Researcher: The target is a phospholipid transport system transporter-binding protein from Undibacterium, possibly a single domain of it: MYTVTGELSHDNANAVVAAGLSAIAAGQSAFDLSALTKIDSSAVAVMIAWQRQAIQKGVQLQFSGYSASLLSLLALYGLNEQFQLHTPERH

The starting binder is a nanobody: QVQLQESGGGLVQAGGSLRLSCVASGRLSSATLTVWFRQAPGKERKFVAAIWGDAPLYAESVKGRFTISRDNAKNTVHLQMNSLKPEDTAVYYCHSHDFSSDQEYWGKGTQVTVSS

In silico complex, binder last:
């Protein structure tokens, strides 16, 4: 599981994207968003960038720990079905 | 104030093409997320395509038929729609969010009707 950290803002969105792309390249596909401290549409943009790369690599991303605000924003764009928004559990 | 206006909708026969434009009254930047989505009467809102910087993402139902692009010189995002099908009939909306200003901008929608 890859825990996404940091504040999503205009100033750091590219760094957050790059870190997640590295995690995908390392074979991680479960992204935990619970540690993000500021959520707006920059989180949507970051998720779009990650999803594009994951599709290119044949990786299916799963997202967990997202806020109600982020879920509402995804639904506003009709994007809630574009992503797997679940908390995966394995024994 | 930044506003968005969609254009390019209309009536077209199946198999035809339309090019939608979403024009901003202010400056769009590479930090701006622009999303096209559509809604048919009595149906839920559906994602079509998005662009952030030069990274496009498409809904599976339109992949290979639609192309999203940004023209920074004209502050415009385009949606080229080819091989149109009756199920593409909907009101198409664009939306932009500029992260630097935390401002959201909505278009009023443009009708696309694809006849068989």
């Amino acid at each position: 599981m890859y825990t996404v950290t940091g504040e999503l803002s205009h100033d750091n969105a590219n760094a957050v994207v790059a870190a997640g792309l590295s995690a995908i390249a390392a074979g991680q596909s479960a992204f935990d968003l619970s540690a993000l401290t500021k959520i707006d549409s920059s989180a949507v943009a970051v998720m779009i960038a990650w999803q594009r790369q994951a599709i290119q690599k044949g990786v299916q991303l799963q997202f967990s720990g997202y806020s109600a605000s982020l879920l509402s924003l995804l639904a506003l764009y009709g994007l809630n079905e574009q992503f797997q928004l679940h908390t995966p559990e394995r024994h | 104030q930044v506003q968005l206006q969609e254009s390019g909708g209309g009536l077209v026969q199946a198999g035809g093409s339309l090019r939608l434009s979403c024009v901003a009254s202010g400056r769009l930047s590479s930090a701006t997320l622009t999303v096209w989505f559509r809604q048919a009467p009595g149906k839920e809102r559906k994602f079509v395509a998005a662009i952030w910087g030069d990274a496009p993402l498409y809904a599976e139902s339109v992949k290979g038929r639609f192309t999203i692009s940004r023209d920074n010189a004209k502050n415009t995002v385009h949606l080229q729609m080819n091989s149109l099908k009756p199920e593409d009939t909907a009101v198409y909306y664009c939306h932009s969010h500029d992260f630097s200003s935390d401002q959201e901008y909505w278009g009023k929608g443009t009708q696309v009707t694809v006849s068989s």

Where do they meet?

Modeller: On a mostly helical face. With residues numbered sequentially along each chain, binder Trp52 lies against target Ala13, Val17, Ala45 and Ala49, and binder Leu33 against target Val44 and Ala45. CDR3 covers target His10, Ser41 and Ser42, while the framework meets the stretch from target Leu76 to Gln82. All structures and outcomes here are computed rather than measured, with each change judged by how a prediction model rates the interface.

Researcher: What does Ala31Asp do in CDR1?

Modeller: The calculation favors it. Alanine only grazes target His10, whereas aspartate rests against it and forms a hydrogen bond. A carboxylate suits a histidine ring, which probably explains the gain, although binder Ser100 loses its own contact there. This variant becomes the incumbent, the design to beat.

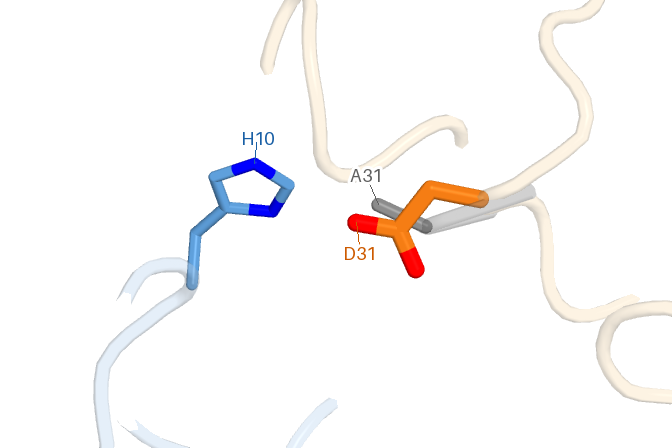
Ala31Asp beside target His10, with the old side chain gray, the new one orange and target residues blue. Only one of the repeated predictions is pictured each time, with dashes for its possible hydrogen bonds; only those that persist from model to model count as bonds in the text.

Researcher: And Leu33Glu/Leu57Asn/Ala59Tyr?

Modeller: Strongly disfavored, with no reliable placement of the binder. In the incumbent, Leu33 covers target Val44 and Ala45, Leu57 lies along target Ile48, Gln51, Arg52 and Gln82, and Ala59 skims that same glutamine. Putting polar groups against hydrophobic surface is a plausible cost, but the changes cannot be separated.

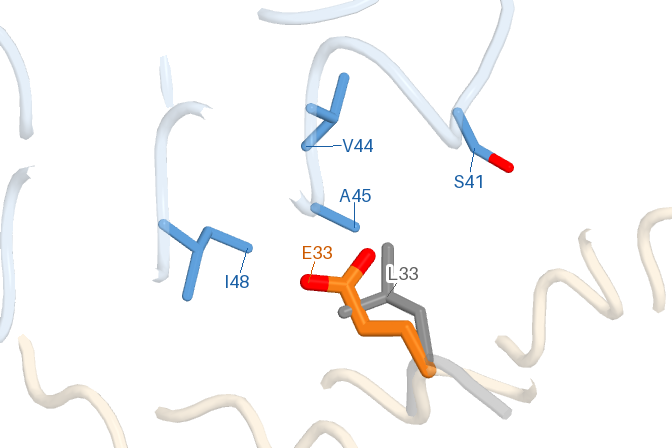
Leu33Glu overlaid on the incumbent's pose, near target Ser41, Val44, Ala45 and Ile48.

Researcher: What about Val35Pro, at the end of CDR1?

Modeller: It is heavily disfavored. Valine sits against target Tyr77, and with proline the model finds no convincing complex. Proline lacks a backbone NH, so it may disturb the strand that presents this part of the binder.

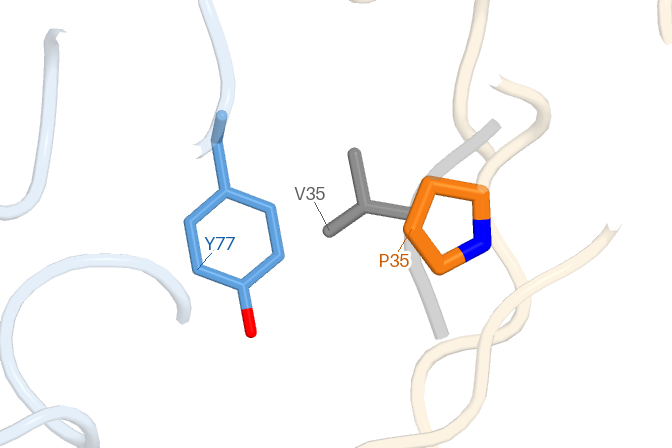
Val35Pro beside target Tyr77.

Researcher: How does Leu57Gln fare on its own, in CDR2?

Modeller: The calculation disfavors it. Leucine fits among target Ile48, Gln51, Arg52 and Gln82, while glutamine leaves the pose uncertain. Despite the polar neighbors, this spot seems to want a hydrophobic group, presumably for the isoleucine and the carbon stems of the others.

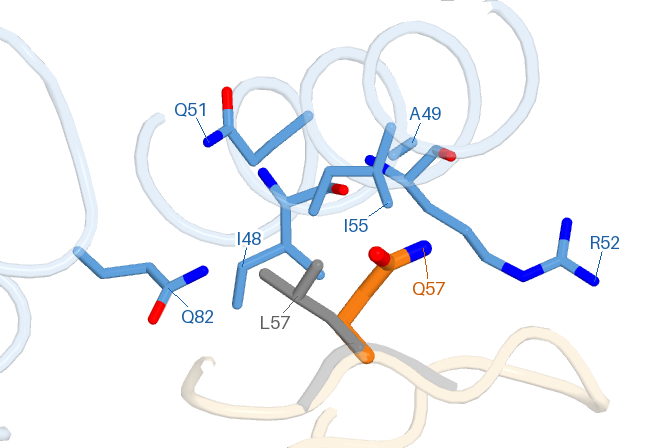
Leu57Gln overlaid on the incumbent's pose, near target Ile48, Gln51, Arg52 and Gln82.

Researcher: What happens in CDR3 with His97Thr/Phe99Leu/Ser100Thr?

Modeller: The set is favored and carried forward. Thr97 stays against target Ser41 but without histidine's hydrogen bond. Leu99 keeps target Ser41 and Ser42, lets go of Ala45, and trades packing on His10 for a backbone hydrogen bond to it. Thr100 just reaches that histidine. Smaller residues at binder positions 97 and 99 may seat the loop better, though no single change can take the credit.

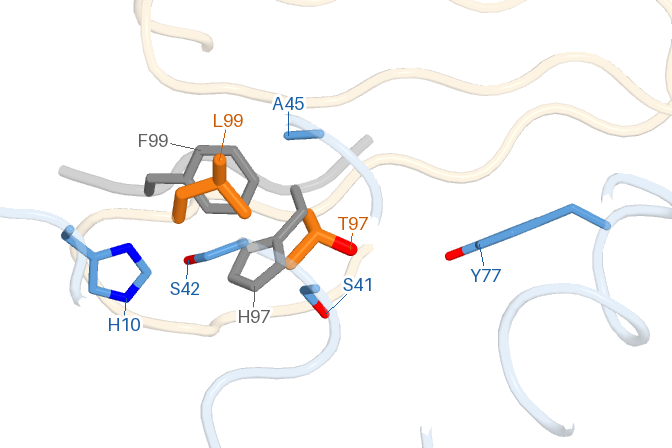
Phe99Leu and His97Thr with target His10, Ser41, Ser42, Ala45 and Tyr77.

Researcher: And Pro56Ala in CDR2?

Modeller: This is favored, and joins the incumbent. Proline has packing and a backbone hydrogen bond with target Arg52, which alanine hardly contacts. However, binder Asp54 takes up a backbone hydrogen bond to that arginine, binder Ala55 meets target Ile48, and binder Leu33 shifts from target Ala45 to Tyr77. Binder Arg45 loses its bond to target Leu76, while binder Glu44 no longer sits near the like-charged target Glu81. Removing the rigid ring probably lets the loop resettle.

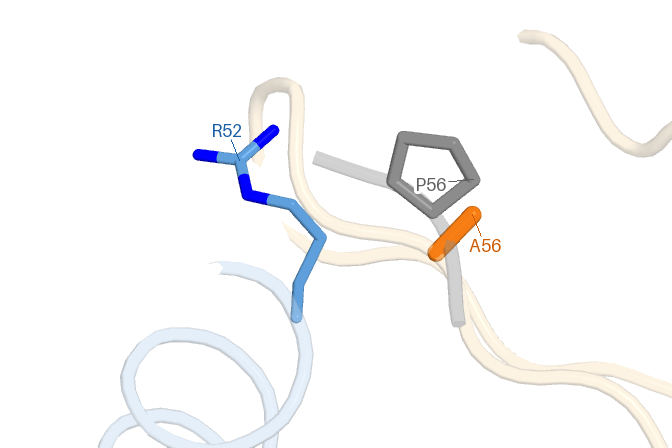
Pro56Ala beside target Arg52.

Researcher: What comes of Leu57Phe/Thr97His/Thr100Gln?

Modeller: The calculation disfavors it by a wide margin. Phe57 keeps target Ile48 and Gln51 but exchanges Phe83 for Ile55 and Gln82. Thr97, which in the incumbent now hydrogen-bonds to target Tyr77, gives way to a histidine bonding to Ser41. Gln100 lies on target His10 as threonine does. Binder Asp54 and Ala55 lose their contacts with target Arg52 and Ile48, respectively, so added bulk may displace CDR2, but the cause is not isolated.

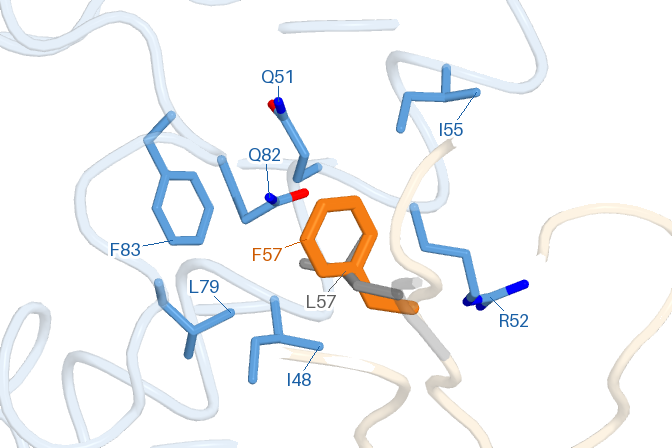
Leu57Phe among target Ile48, Gln51, Ile55, Gln82 and Phe83.

Researcher: How about Asp54Tyr?

Modeller: It is disfavored. Aspartate has a backbone hydrogen bond with target Arg52, and tyrosine only brushes that residue. Binder Ala55 also comes away from target Ile48 and Arg52. A small acidic residue probably suits the arginine better, and a regained salt bridge from binder Lys46 to target Glu81 does not compensate.

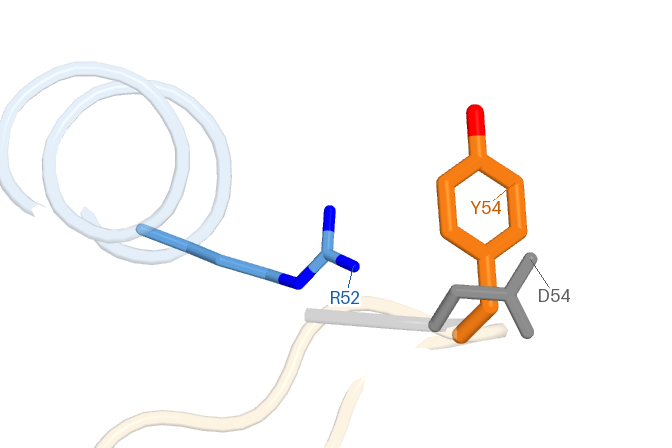
Asp54Tyr beside target Arg52.

Researcher: What does Gln103Glu do in CDR3?

Modeller: The calculation is essentially indifferent. Neither side chain keeps a contact with the target, so the added charge has no evident partner. The incumbent keeps glutamine.

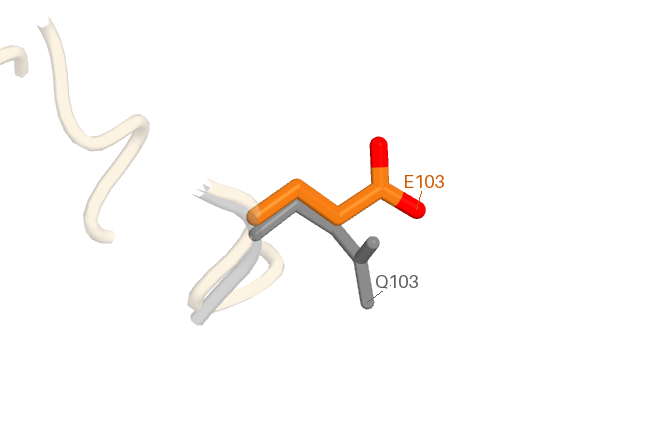
Gln103Glu, with no target residue close enough to draw.

Researcher: And returning to starting residues with Asp31Ala/Thr97His/Leu99Phe?

Modeller: That is strongly disfavored. Ala31 loses the packing and hydrogen bond with target His10, His97 bonds to target Ser41 in place of Tyr77, and Phe99 adds target Ala45. The result agrees with the earlier gain from Asp31. His97 has now appeared in two variants that fall steeply, but always alongside other changes.

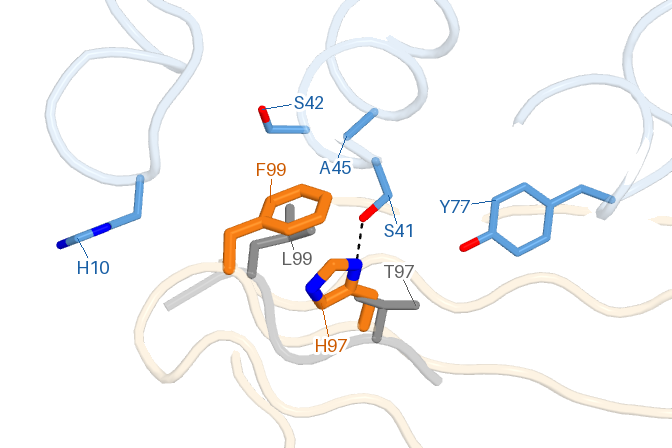
Leu99Phe and Thr97His with target His10, Ser41, Ser42, Ala45 and Tyr77.

Researcher: What about Leu33Phe/Tyr58Gln/Leu99Phe?

Modeller: The combination is disfavored. Phe33 keeps target Val44 and reaches Ala45 and Ile48, but leaves Tyr77. Gln58 lacks the backbone hydrogen bond that Tyr58 has with target Gln82. Phe99 adds target His10 and Ala45, while binder Ala55 and Leu57 lose contacts. The larger rings touch more of the target, perhaps at the expense of CDR2's fit.

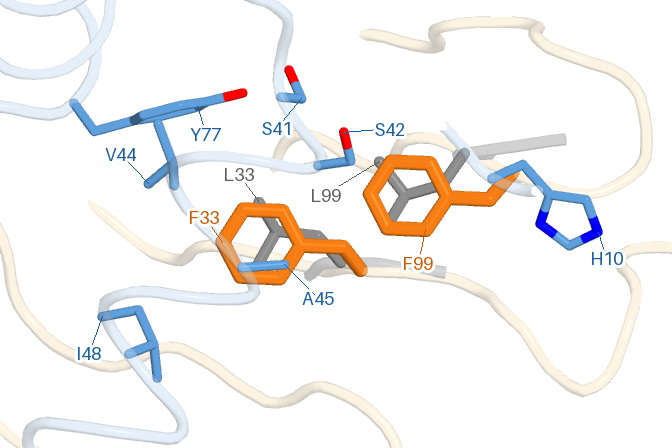
Leu33Phe and Leu99Phe with target His10, Ser41, Ser42, Val44, Ala45, Ile48 and Tyr77.

Researcher: How does Glu104Gly fare in CDR3?

Modeller: It is favored, giving a new incumbent. Glutamate makes only glancing contact with target Leu76, and glycine makes none. The gains are elsewhere: binder Asp102 hydrogen-bonds to the backbone of target Ser41, and binder Leu57 returns to target Arg52. Glycine's flexibility may let CDR3 settle closer.

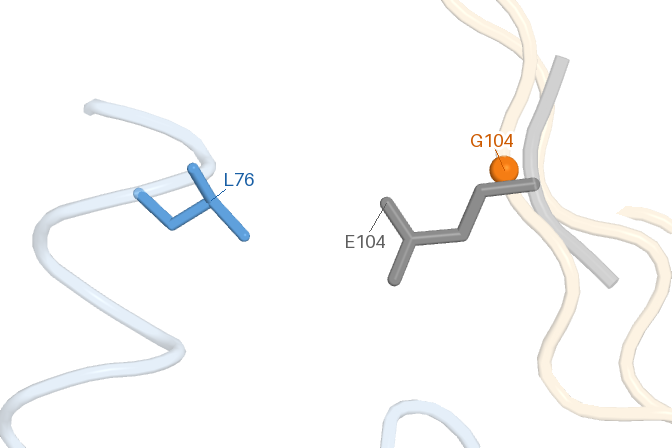
Glu104Gly near target Leu76.

Researcher: And Gly53Asp in CDR2?

Modeller: It is neither favored nor disfavored. Although it follows binder Trp52, this position has no lasting contact with the target as either residue. Glycine stays.

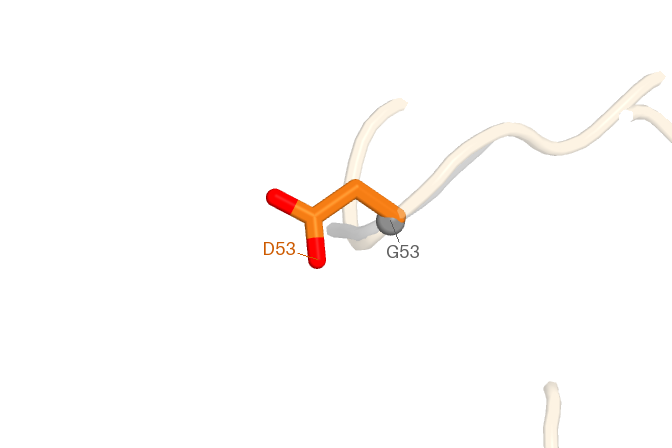
Gly53Asp, with no target residue within drawing range.

Researcher: What does Gln103Glu do now that Gly104 is beside it?

Modeller: Again the calculation shows no real preference. Both side chains remain clear of the target, and the change is not kept.

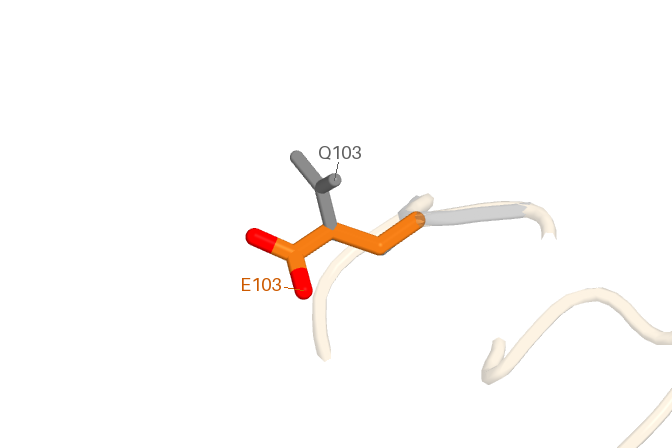
Gln103Glu, without any target residue near enough to show.

Researcher: What happens with Tyr58Pro/Leu99Glu/Asp102Ser?

Modeller: The calculation disfavors it sharply and yields no dependable pose. In the incumbent, Tyr58 lightly touches target Gln82, Leu99 covers target Ser41 and Ser42, and Asp102 hydrogen-bonds to both the backbone and side chain of target Ser41, despite lying against the like-charged Asp40. Proline could distort the strand, glutamate could bury a charge, and serine may be too short to keep those bonds. Any of these might be responsible.

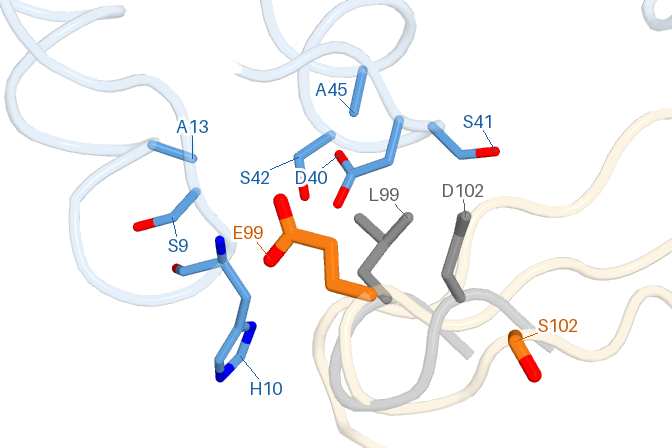
Leu99Glu and Asp102Ser overlaid on the incumbent's pose, near target His10, Asp40, Ser41 and Ser42.

Researcher: How about Ala55Leu in CDR2?

Modeller: It comes out disfavored. Leucine meets the same target residues as alanine, Ala49 and Arg52. Meanwhile binder Asp54 loses its backbone hydrogen bond to target Arg52, and binder Leu57 loses target Arg52 and Phe83. The larger side chain seems to prop the loop away from the helix.

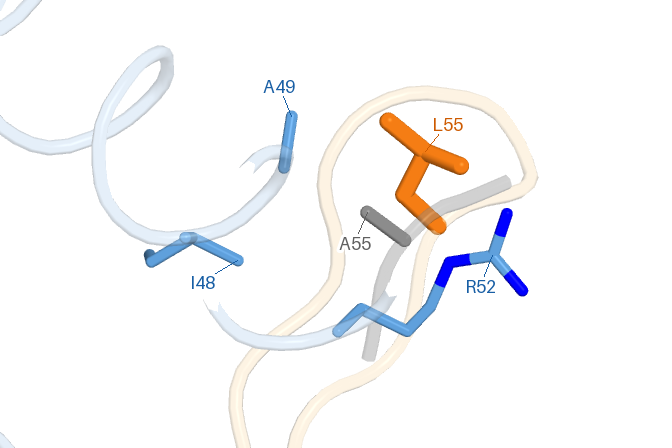
Ala55Leu beside target Ile48, Ala49 and Arg52.

Researcher: And Thr32Val in CDR1?

Modeller: The prediction hardly moves. The two side chains are similar in shape and neither engages the target, so the incumbent keeps threonine.

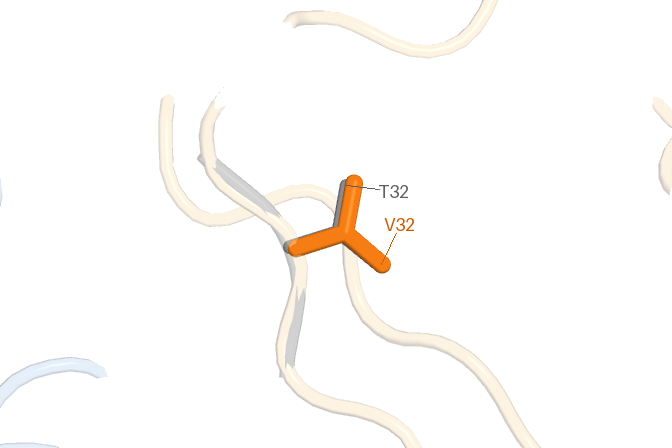
Thr32Val, with no target residue close enough to appear.

Researcher: What does Leu33Lys do?

Modeller: It is strongly disfavored. Leucine nestles against target Val44 and Tyr77, whereas lysine leaves no trustworthy arrangement of the complex. Burying a charge on this hydrophobic patch is the likely cost, which would also fit the earlier variant containing Glu33.

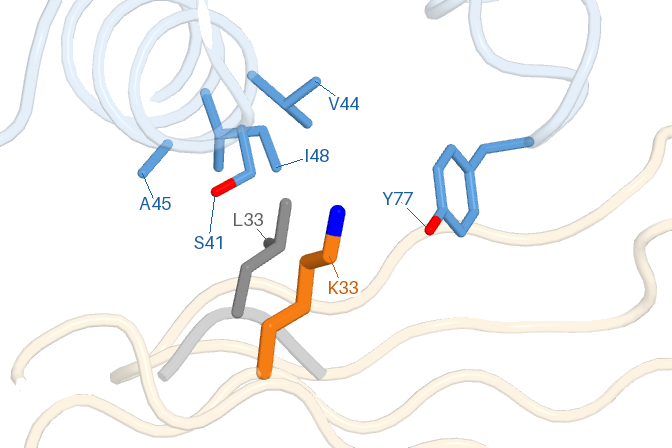
Leu33Lys overlaid on the incumbent's pose, near target Val44, Ala45, Ile48 and Tyr77.

Researcher: Which design comes out best overall?

Modeller: The one carrying Ala31Asp/Pro56Ala/His97Thr/Phe99Leu/Ser100Thr/Glu104Gly. The calculation favors it greatly over the start and is confident in its interface, though whether it really binds is unknown.

Its sequence is: QVQLQESGGGLVQAGGSLRLSCVASGRLSSDTLTVWFRQAPGKERKFVAAIWGDAALYAESVKGRFTISRDNAKNTVHLQMNSLKPEDTAVYYCHSTDLTSDQGYWGKGTQVTVSS

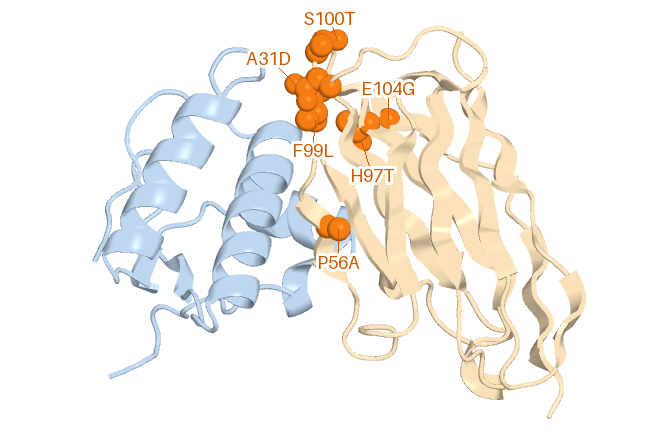
The whole final complex, with the target pale blue, the binder pale orange and side chains that differ from the start as orange spheres.

Researcher: So what does this target want from a binder?

Modeller: The predictions favor a hydrophobic center: binder Leu33 on target Val44 and Tyr77, binder Val35 on that same tyrosine, and binder Leu57 by target Ile48 and Phe83. Binder Trp52 and framework Phe37 and Phe47 add aromatic packing, though no variant tests them.

Around that center, they favor short polar partners: binder Asp31 for target His10, and binder Asp54 near target Arg52. Small residues at binder positions 55 and 56, and glycine at 104, appear to help the loops settle. In CDR3, the favored arrangement puts binder Thr97 on target Tyr77, binder Thr100 on target His10, and binder Leu99 and Asp102 on target Ser41, although none of these is tested alone.

The predictions argue against charge at binder position 33, a polar side chain at 57, proline at 35, and bulk at 54 or 55. Variants with larger rings at 33, 57, 97 or 99 also fare worse, but only combinations speak to that. The changes tried at 32, 53 and 103, which stay off the target, make little predicted difference.